# Fitting an antibody to a DUF3224 protein

How does an antibody grip a surface where acidic side chains, glycines and a few hydrophobic groups lie side by side? Covering a charge costs it its water, so a binder must offer polar partners while still finding something to pack against. That is the problem at this site on a DUF3224 domain-containing protein from Verrucomicrobiota.

Our target sequence: MNIDLSNPDGQGIFAITAIQHKGQVMTAHMEGKVEGYGLVRLTHDYEHISNVGHDGRSGGTVSGTAEAILDNGGVVSTPHMGTFTRDGGKMTVYFTDYVTNGDFNFVRFEVDLISKSSNVSFWSLK

Our starting antibody Fv: VH: QVQLQQSGADLVRPGASVKLSCTASGFIYSGFAMHWVKQRPEQGLEWIGRIQLGLLTTKYAPKFQDKATLTADTSSNTAYLQLSSLTSEDTAVYYCGRGQFRLSWGQGTTLTVSS VL: DIVMTQSQKLMSTSVGDRVSITCKASQIVGQYLAWYQQKPGQSPKPLIYLANQRYTGVPDRFTGSGSGTDFTLTINNVQSDDLADYFCLQQDDDPYTFGAGTKLELK

The predicted pose of the binder on its target:
Amino acid sequence: MNIDLSNPDGQGIFAITAIQHKGQVMTAHMEGKVEGYGLVRLTHDYEHISNVGHDGRSGGTVSGTAEAILDNGGVVSTPHMGTFTRDGGKMTVYFTDYVTNGDFNFVRFEVDLISKSSNVSFWSLK
Amino acid sequence: QVQLQQSGADLVRPGASVKLSCTASGFIYSGFAMHWVKQRPEQGLEWIGRIQLGLLTTKYAPKFQDKATLTADTSSNTAYLQLSSLTSEDTAVYYCGRGQFRLSWGQGTTLTVSS
Amino acid sequence: DIVMTQSQKLMSTSVGDRVSITCKASQIVGQYLAWYQQKPGQSPKPLIYLANQRYTGVPDRFTGSGSGTDFTLTINNVQSDDLADYFCLQQDDDPYTFGAGTKLELK
Repeated sequence: MNIDLSNPDGQGIFAITAIQHKGQVMTAHMEGKVEGYGLVRLTHDYEHISNVGHDGRSGGTVSGTAEAILDNGGVVSTPHMGTFTRDGGKMTVYFTDYVTNGDFNFVRFEVDLISKSSNVSFWSLK
Repeated sequence: QVQLQQSGADLVRPGASVKLSCTASGFIYSGFAMHWVKQRPEQGLEWIGRIQLGLLTTKYAPKFQDKATLTADTSSNTAYLQLSSLTSEDTAVYYCGRGQFRLSWGQGTTLTVSS
Repeated sequence: DIVMTQSQKLMSTSVGDRVSITCKASQIVGQYLAWYQQKPGQSPKPLIYLANQRYTGVPDRFTGSGSGTDFTLTINNVQSDDLADYFCLQQDDDPYTFGAGTKLELK
């Protein structure tokens, strides 16, 4: 099994609908349509666990949950857990999910905090 | 890259029915759908509908609700478009497309309805 | 049904030029918009998905932009191989609907 980062199994886009800060944690709420999952809503908590690398970027952990409403109206959900890097208003986020329908995915977000959008790509691990 | 192979050109009489096929290599993911599109030179492209292979749910454009029936056979990775009560308005090229936002298209099937 | 309008049916240009092809939705479709290229006798070739994402293998001289209702496909440094029809597709709401297309020809 190989993961080709240039050829994801599915993609989507989220709008960031709210951001809240409490201490070192930024909470982002997002919603959008994702291939194979329909309408998705999620919450991510981003917490810095390292300050500055040699290249001036920061990073930390991401945790959260997501819920998808499928074409038939059924609902699936998943926890999210992973890490991120941040360069100004842009973040690159990697995590895995395990969806209540049994799907298992490697996921990348490309977050733009200024435009309030996030591109998602995923690769099936199953 | 998924490849889609559609059935060959067909010539049929008005009033008949026809069943067009679209076979995918590597078509495995349950969340994806097979879409069908009609193209006529003067009328452009029209979305007929989709069948989602994992859930087997179908959605149709209202114009095609009583004209088209979408089915699939997952054992052969093949989706089908059945068109009923054929008229000259059904003469077109029909494409299948796999995916959702990133559609990969088949080569097209020319259907001619002539008496 | 969401109506997708491409106001220019035919555009003439020269090699090396920059061309902008527009597409307007009758209601907000967010970023759920794709662009396709079609040459005579061929199936549609995907160029752009989700408003601004290039398919693998599409040259970076093709760019998509816009959100909401107004969308643009920009072709920089037009090549002779770019002679084709270009059309948009909204994928926000069923039924999916296409623009009527813009034919690009070279002078």

Every structure and outcome here comes from a model's prediction, and none from an experiment. H: and L: mark the antibody's heavy and light chains, each numbered sequentially, and residues without a prefix belong to the target. Each candidate is built on the running best and compared with it.

## 1. H:F101N and H:R102Y

We begin in CDR-H3 with H:F101N and H:R102Y, and computed binding goes down sharply. H:Phe101 originally lies against Lys33, Val34 and Glu35, while H:Arg102 forms a salt bridge with Glu35 and hydrogen bonds to Gln11 and the Pro8 backbone. The candidate has no reliable pose, so we cannot tell whether the lost ring or the lost charge matters more.

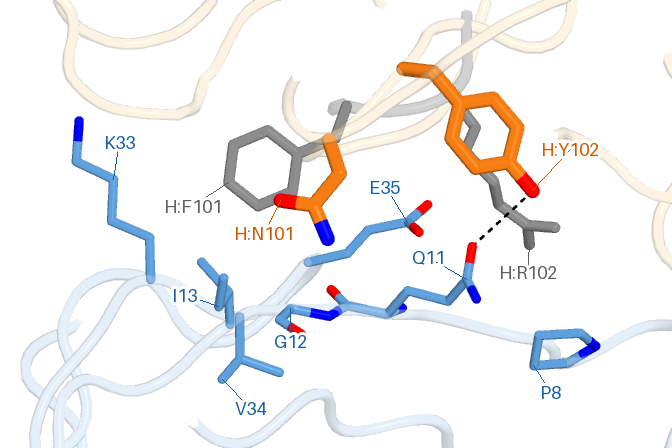
H:F101N and H:R102Y near Gln11, Lys33 and Glu35, with old side chains gray, new ones orange and target residues blue. Throughout, dashed lines are the polar contacts of just the one model drawn; the text goes by what most predictions agree on, which may be fewer bonds.

## 2. H:F101Y

With H:F101Y alone, computed binding falls steeply. Tyrosine merely adds a hydroxyl to the ring lying along Lys33 to Glu35, yet the model cannot place this antibody with confidence. We have no new contacts to explain why.

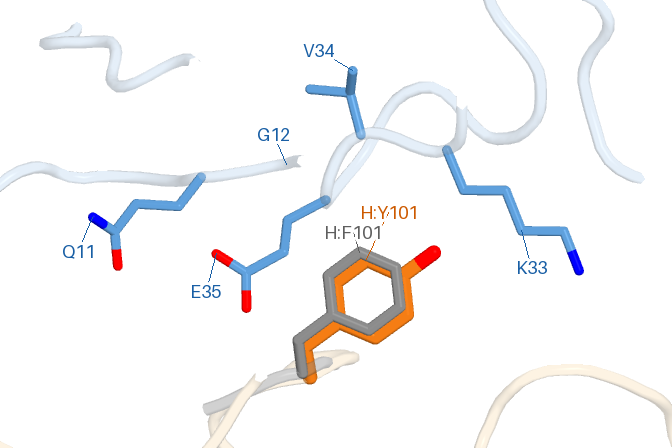
H:F101Y beside Lys33, Val34 and Glu35.

## 3. H:G31K

H:G31K, in CDR-H1, sends computed binding up. Glycine only grazes Gly36, whereas lysine lies along Gly36, Tyr37 and Phe122 and forms a salt bridge with Asp103. A hydrocarbon stem with a positive tip plausibly suits this patch of rings beside an acid. This becomes the running best.

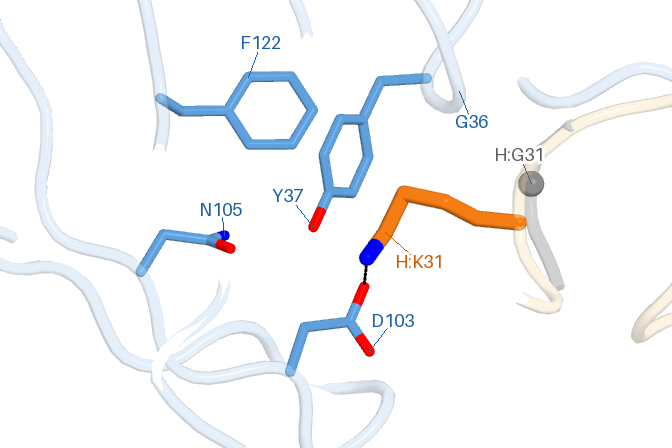
H:G31K with Gly36, Tyr37, Asp103 and Phe122.

## 4. H:F32W and L:Q31T

When we pair H:F32W with L:Q31T, computed binding goes down. In CDR-H1, tryptophan gains a hydrogen bond to the Asp9 backbone but gives up phenylalanine's packing against Asp9, Glu35 and Gly36. In CDR-L1, the shorter threonine hardly reaches Ile13, where glutamine rested. Either loss could be responsible.

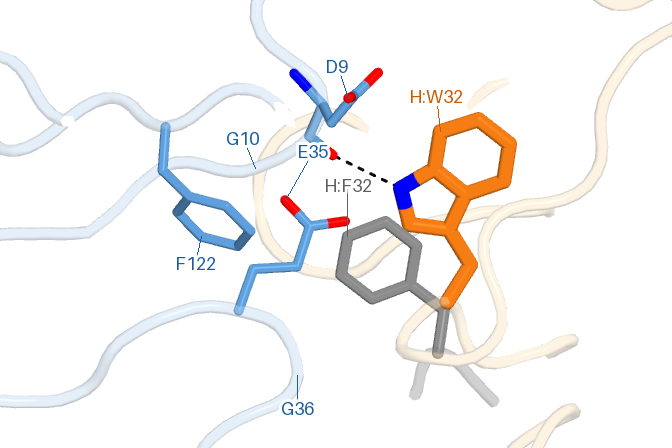
H:F32W near Asp9, Glu35 and Gly36.

## 5. L:Q31Y and L:Y32E

Next come L:Q31Y and L:Y32E, and computed binding drops a long way. L:Gln31 normally touches Ile13, and L:Tyr32 leans on Lys33 while hydrogen bonding to its backbone. A glutamate near lysine looks attractive on paper, but it removes the aromatic surface. Without a dependable pose, we cannot blame either mutation alone.

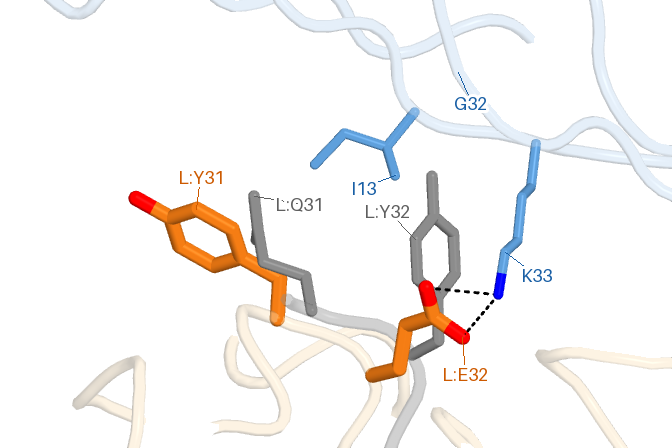
L:Q31Y and L:Y32E by Ile13 and Lys33.

## 6. L:G30D

L:G30D leaves computed binding about level. Neither glycine nor aspartate at this CDR-L1 position keeps contact with the target, so the added charge apparently has no partner. We keep the glycine.

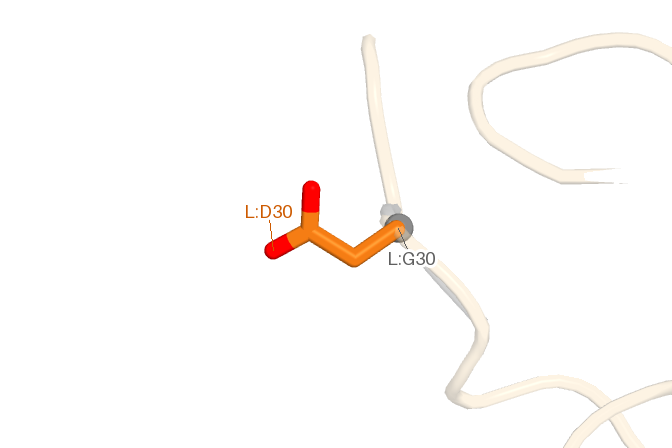
L:G30D, with no target residue close enough to draw.

## 7. H:K31V and L:L50F

Computed binding goes up with H:K31V and L:L50F together. Valine surrenders the Asp103 salt bridge and Phe122, keeps Gly36 and Tyr37, and reaches Leu70. Its neighbor H:Tyr29 now meets Asp103 and hydrogen bonds to Asn105. In CDR-L2, phenylalanine extends leucine's coverage of Gly12 and Ile13 to Gln11, perhaps because a flat ring sits well over glycine's exposed backbone.

H:Arg102 loses its Glu35 salt bridge, so the gain comes despite weaker charge pairing. We cannot divide the credit, and both mutations enter the running best.

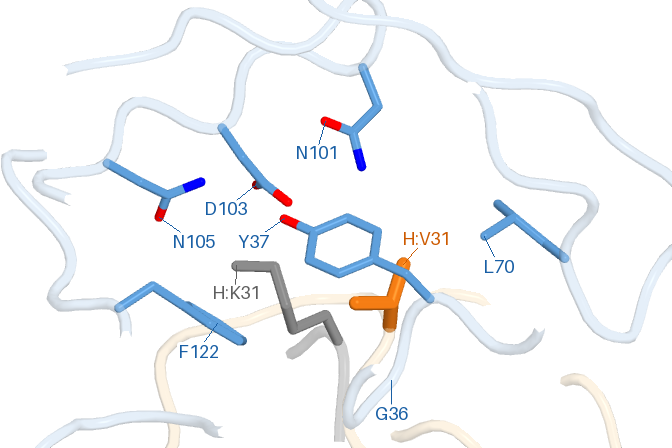
H:K31V among Gly36, Tyr37, Leu70 and Asp103.

## 8. H:F32L

H:F32L brings computed binding down. Phenylalanine spans Asp9, Glu35, Gly36 and Phe122, but leucine retains only Glu35, and nearby H:Tyr29 loses part of its hold. Since the tryptophan also sheds packing, the fit here probably depends on shape as well as hydrophobicity.

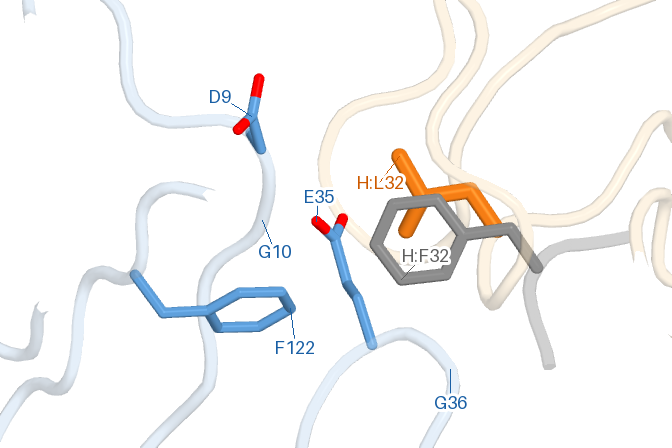
H:F32L with Asp9, Glu35, Gly36 and Phe122.

## 9. H:Y29F

We remove a CDR-H1 hydroxyl with H:Y29F, and computed binding declines. Tyrosine touches Asp9, Asp103, Asn105, Phe122 and Ser124, with hydrogen bonds to Asn105 and the Ser124 backbone. Phenylalanine keeps only its contact with Ser124. With valine at H:31, the hydroxyl seems to anchor the loop to this polar patch.

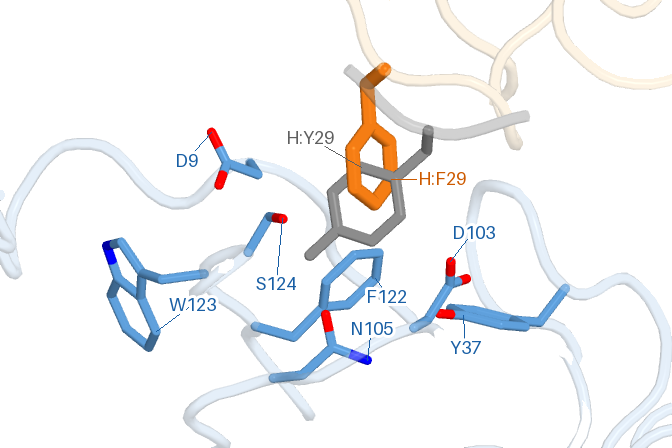
H:Y29F near Asp103, Asn105, Phe122 and Ser124.

## 10. H:Y29F and H:V31K

Combining H:Y29F with H:V31K also takes computed binding down. H:Phe29 leaves the target, and lysine takes over the patch: it pairs with Asp103, hydrogen bonds to Tyr37, Asn105 and Ser124, and lies against Tyr37 and Phe122. Meanwhile, in CDR-H2, H:Thr57 loses Asp71 and Asn72, and H:Lys59 loses Asp71. That retreat may outweigh what lysine adds.

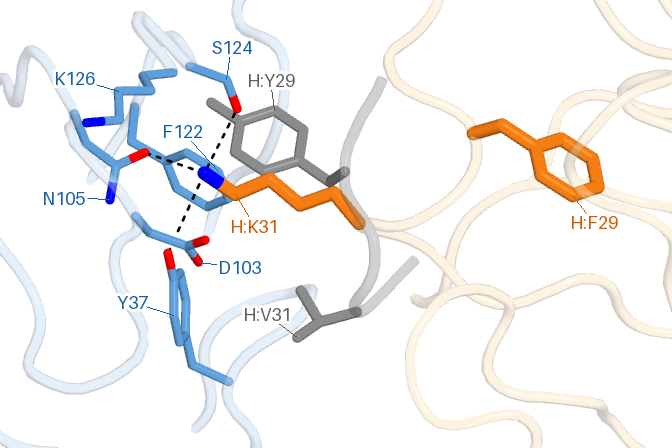
H:Y29F and H:V31K near Tyr37, Asp103 and Asn105, with the old binder laid onto the new pose.

## 11. H:F101Y

We revisit H:F101Y on the current running best, and computed binding is essentially unchanged. Tyrosine keeps Lys33 and Glu35, though it loses Val34. The contacts do not explain the contrast with candidate 2, but the cost of this mutation evidently depends on the rest of the antibody. Phenylalanine stays.

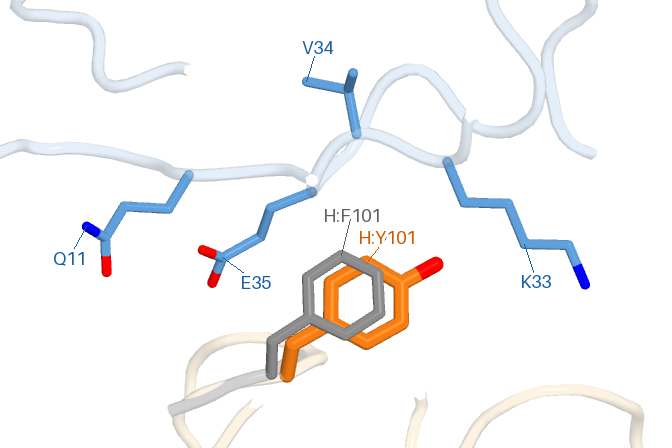
H:F101Y alongside Lys33, Val34 and Glu35.

## 12. H:I28L, H:S30Y and H:L55M

With H:I28L, H:S30Y and H:L55M, computed binding goes far down. The original residues only brush the target: H:Ile28 at Asp9 and Ser124, H:Ser30 at Asn101, and H:Leu55 at Leu70 and Asn72. Of the replacements, only methionine keeps a faint contact, with Asn72. H:Tyr29, between the CDR-H1 mutations, loses packing against Asp103 and Asn105 and its bond to Ser124. A disturbed loop is plausible, though no single mutation is isolated.

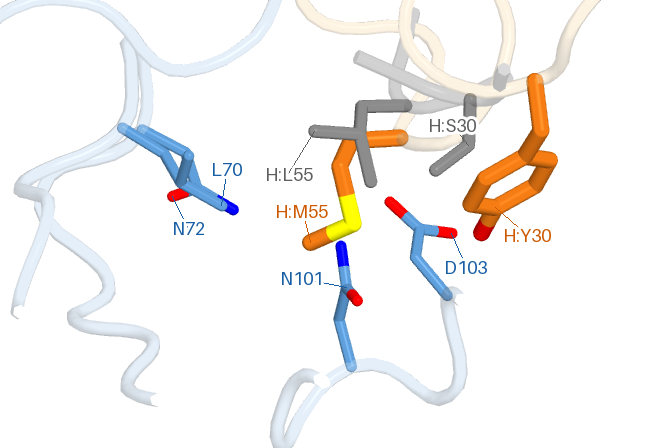
H:S30Y and H:L55M near Leu70, Asn72, Asn101 and Asp103.

## 13. H:R98K

Computed binding holds roughly steady under H:R98K. Arginine, at the base of CDR-H3, has no lasting target contact here, and lysine only skims Asp9 and Glu35. Keeping the charge at such a marginal contact seems to change little, and arginine stays.

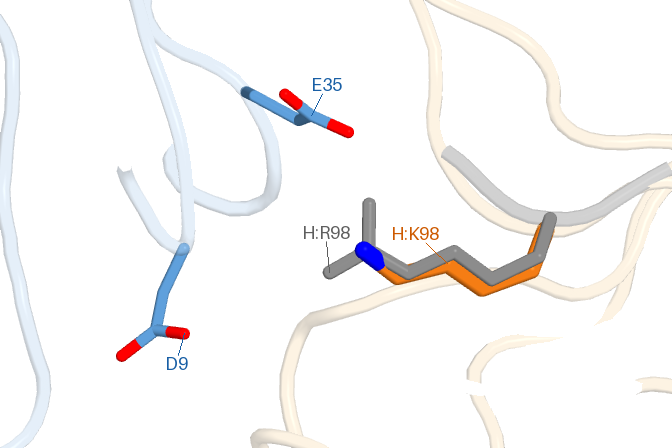
H:R98K near Asp9 and Glu35.

## 14. H:T57P

H:T57P drives computed binding down heavily. Threonine rests against Asp71 and Asn72, whereas proline scarcely meets Asp71. The pose shifts, and distant H:Tyr29 loses Asp103 and Asn105. Proline restricts the backbone and cannot donate a hydrogen bond, so it may reshape CDR-H2 and unseat the antibody.

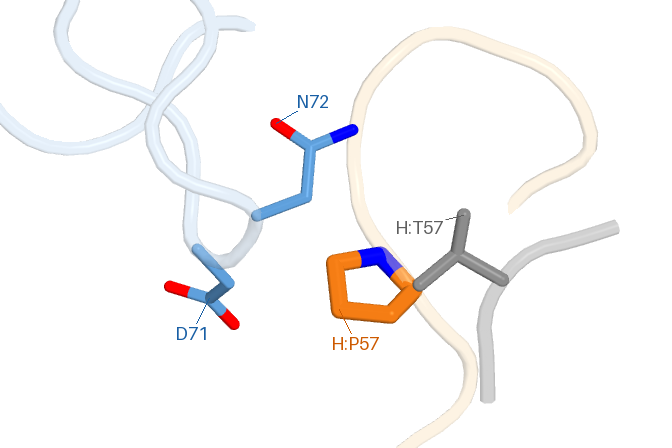
H:T57P beside Asp71 and Asn72.

## 15. H:Y29F, H:V31K and H:A33F

With H:Y29F, H:V31K and H:A33F, computed binding goes up. As in candidate 10, H:Phe29 leaves the target and H:Lys31 engages Tyr37, Asp103, Asn105, Phe122 and Ser124. But where alanine made no steady contact, H:Phe33 now presses against Asp71. H:Thr57 hydrogen bonds to that aspartate, and H:Leu55 settles against Asn72.

Only H:A33F separates this from candidate 10, so it earns the credit in this background. The ring probably fills a gap and helps keep CDR-H2 seated. All three mutations join the running best.

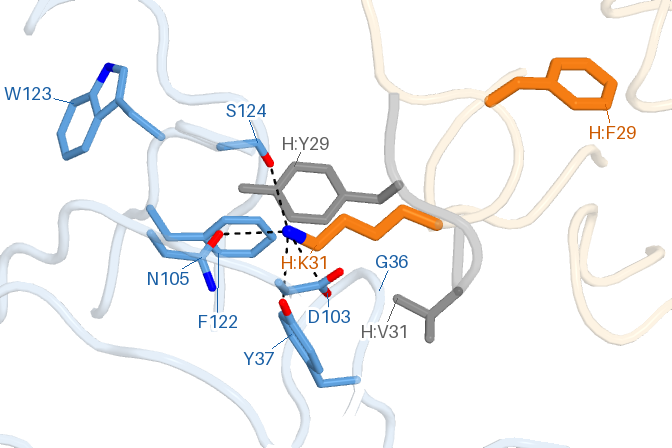
H:Y29F and H:V31K with Tyr37, Asp103, Asn105 and Ser124.

## What the predictions favor

Candidate 15 is the overall best, differing from the start by H:Y29F, H:G31K, H:A33F and L:L50F. Its computed binding is far above the start's, and its modelled interface is moderately confident.

Its sequence: VH: QVQLQQSGADLVRPGASVKLSCTASGFIFSKFFMHWVKQRPEQGLEWIGRIQLGLLTTKYAPKFQDKATLTADTSSNTAYLQLSSLTSEDTAVYYCGRGQFRLSWGQGTTLTVSS VL: DIVMTQSQKLMSTSVGDRVSITCKASQIVGQYLAWYQQKPGQSPKPLIYFANQRYTGVPDRFTGSGSGTDFTLTINNVQSDDLADYFCLQQDDDPYTFGAGTKLELK

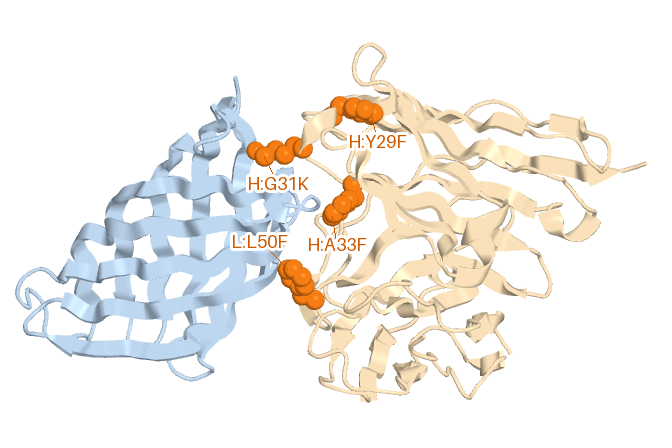
The whole final complex, target pale blue and binder pale orange, with side chains that differ from the start as orange spheres.

So what does this target want? The predictions favor a polar partner for Asp103 and Asn105, either lysine at H:31 or tyrosine at H:29 beside a valine. They favor phenylalanine at H:32 across Glu35 and Gly36. Around Asp71, the best design combines phenylalanine at H:33, a threonine hydrogen bond from H:57 and a salt bridge from H:Arg50.

It also keeps rings at H:101 and L:32 against Lys33, with L:Asp92 supplying the opposite charge, and arginine at H:102 to hydrogen bond with Asn7 and Pro8. L:Tyr49 and L:Phe50 cover Gln11 to Ile13, although phenylalanine's separate contribution is untested.

The predictions argue against proline at H:57, leucine at H:32, and removing the H:29 hydroxyl without compensation. Be wary, too, of trading away the rings beside Lys33, and of judging one loop's new contacts without checking what another loop loses.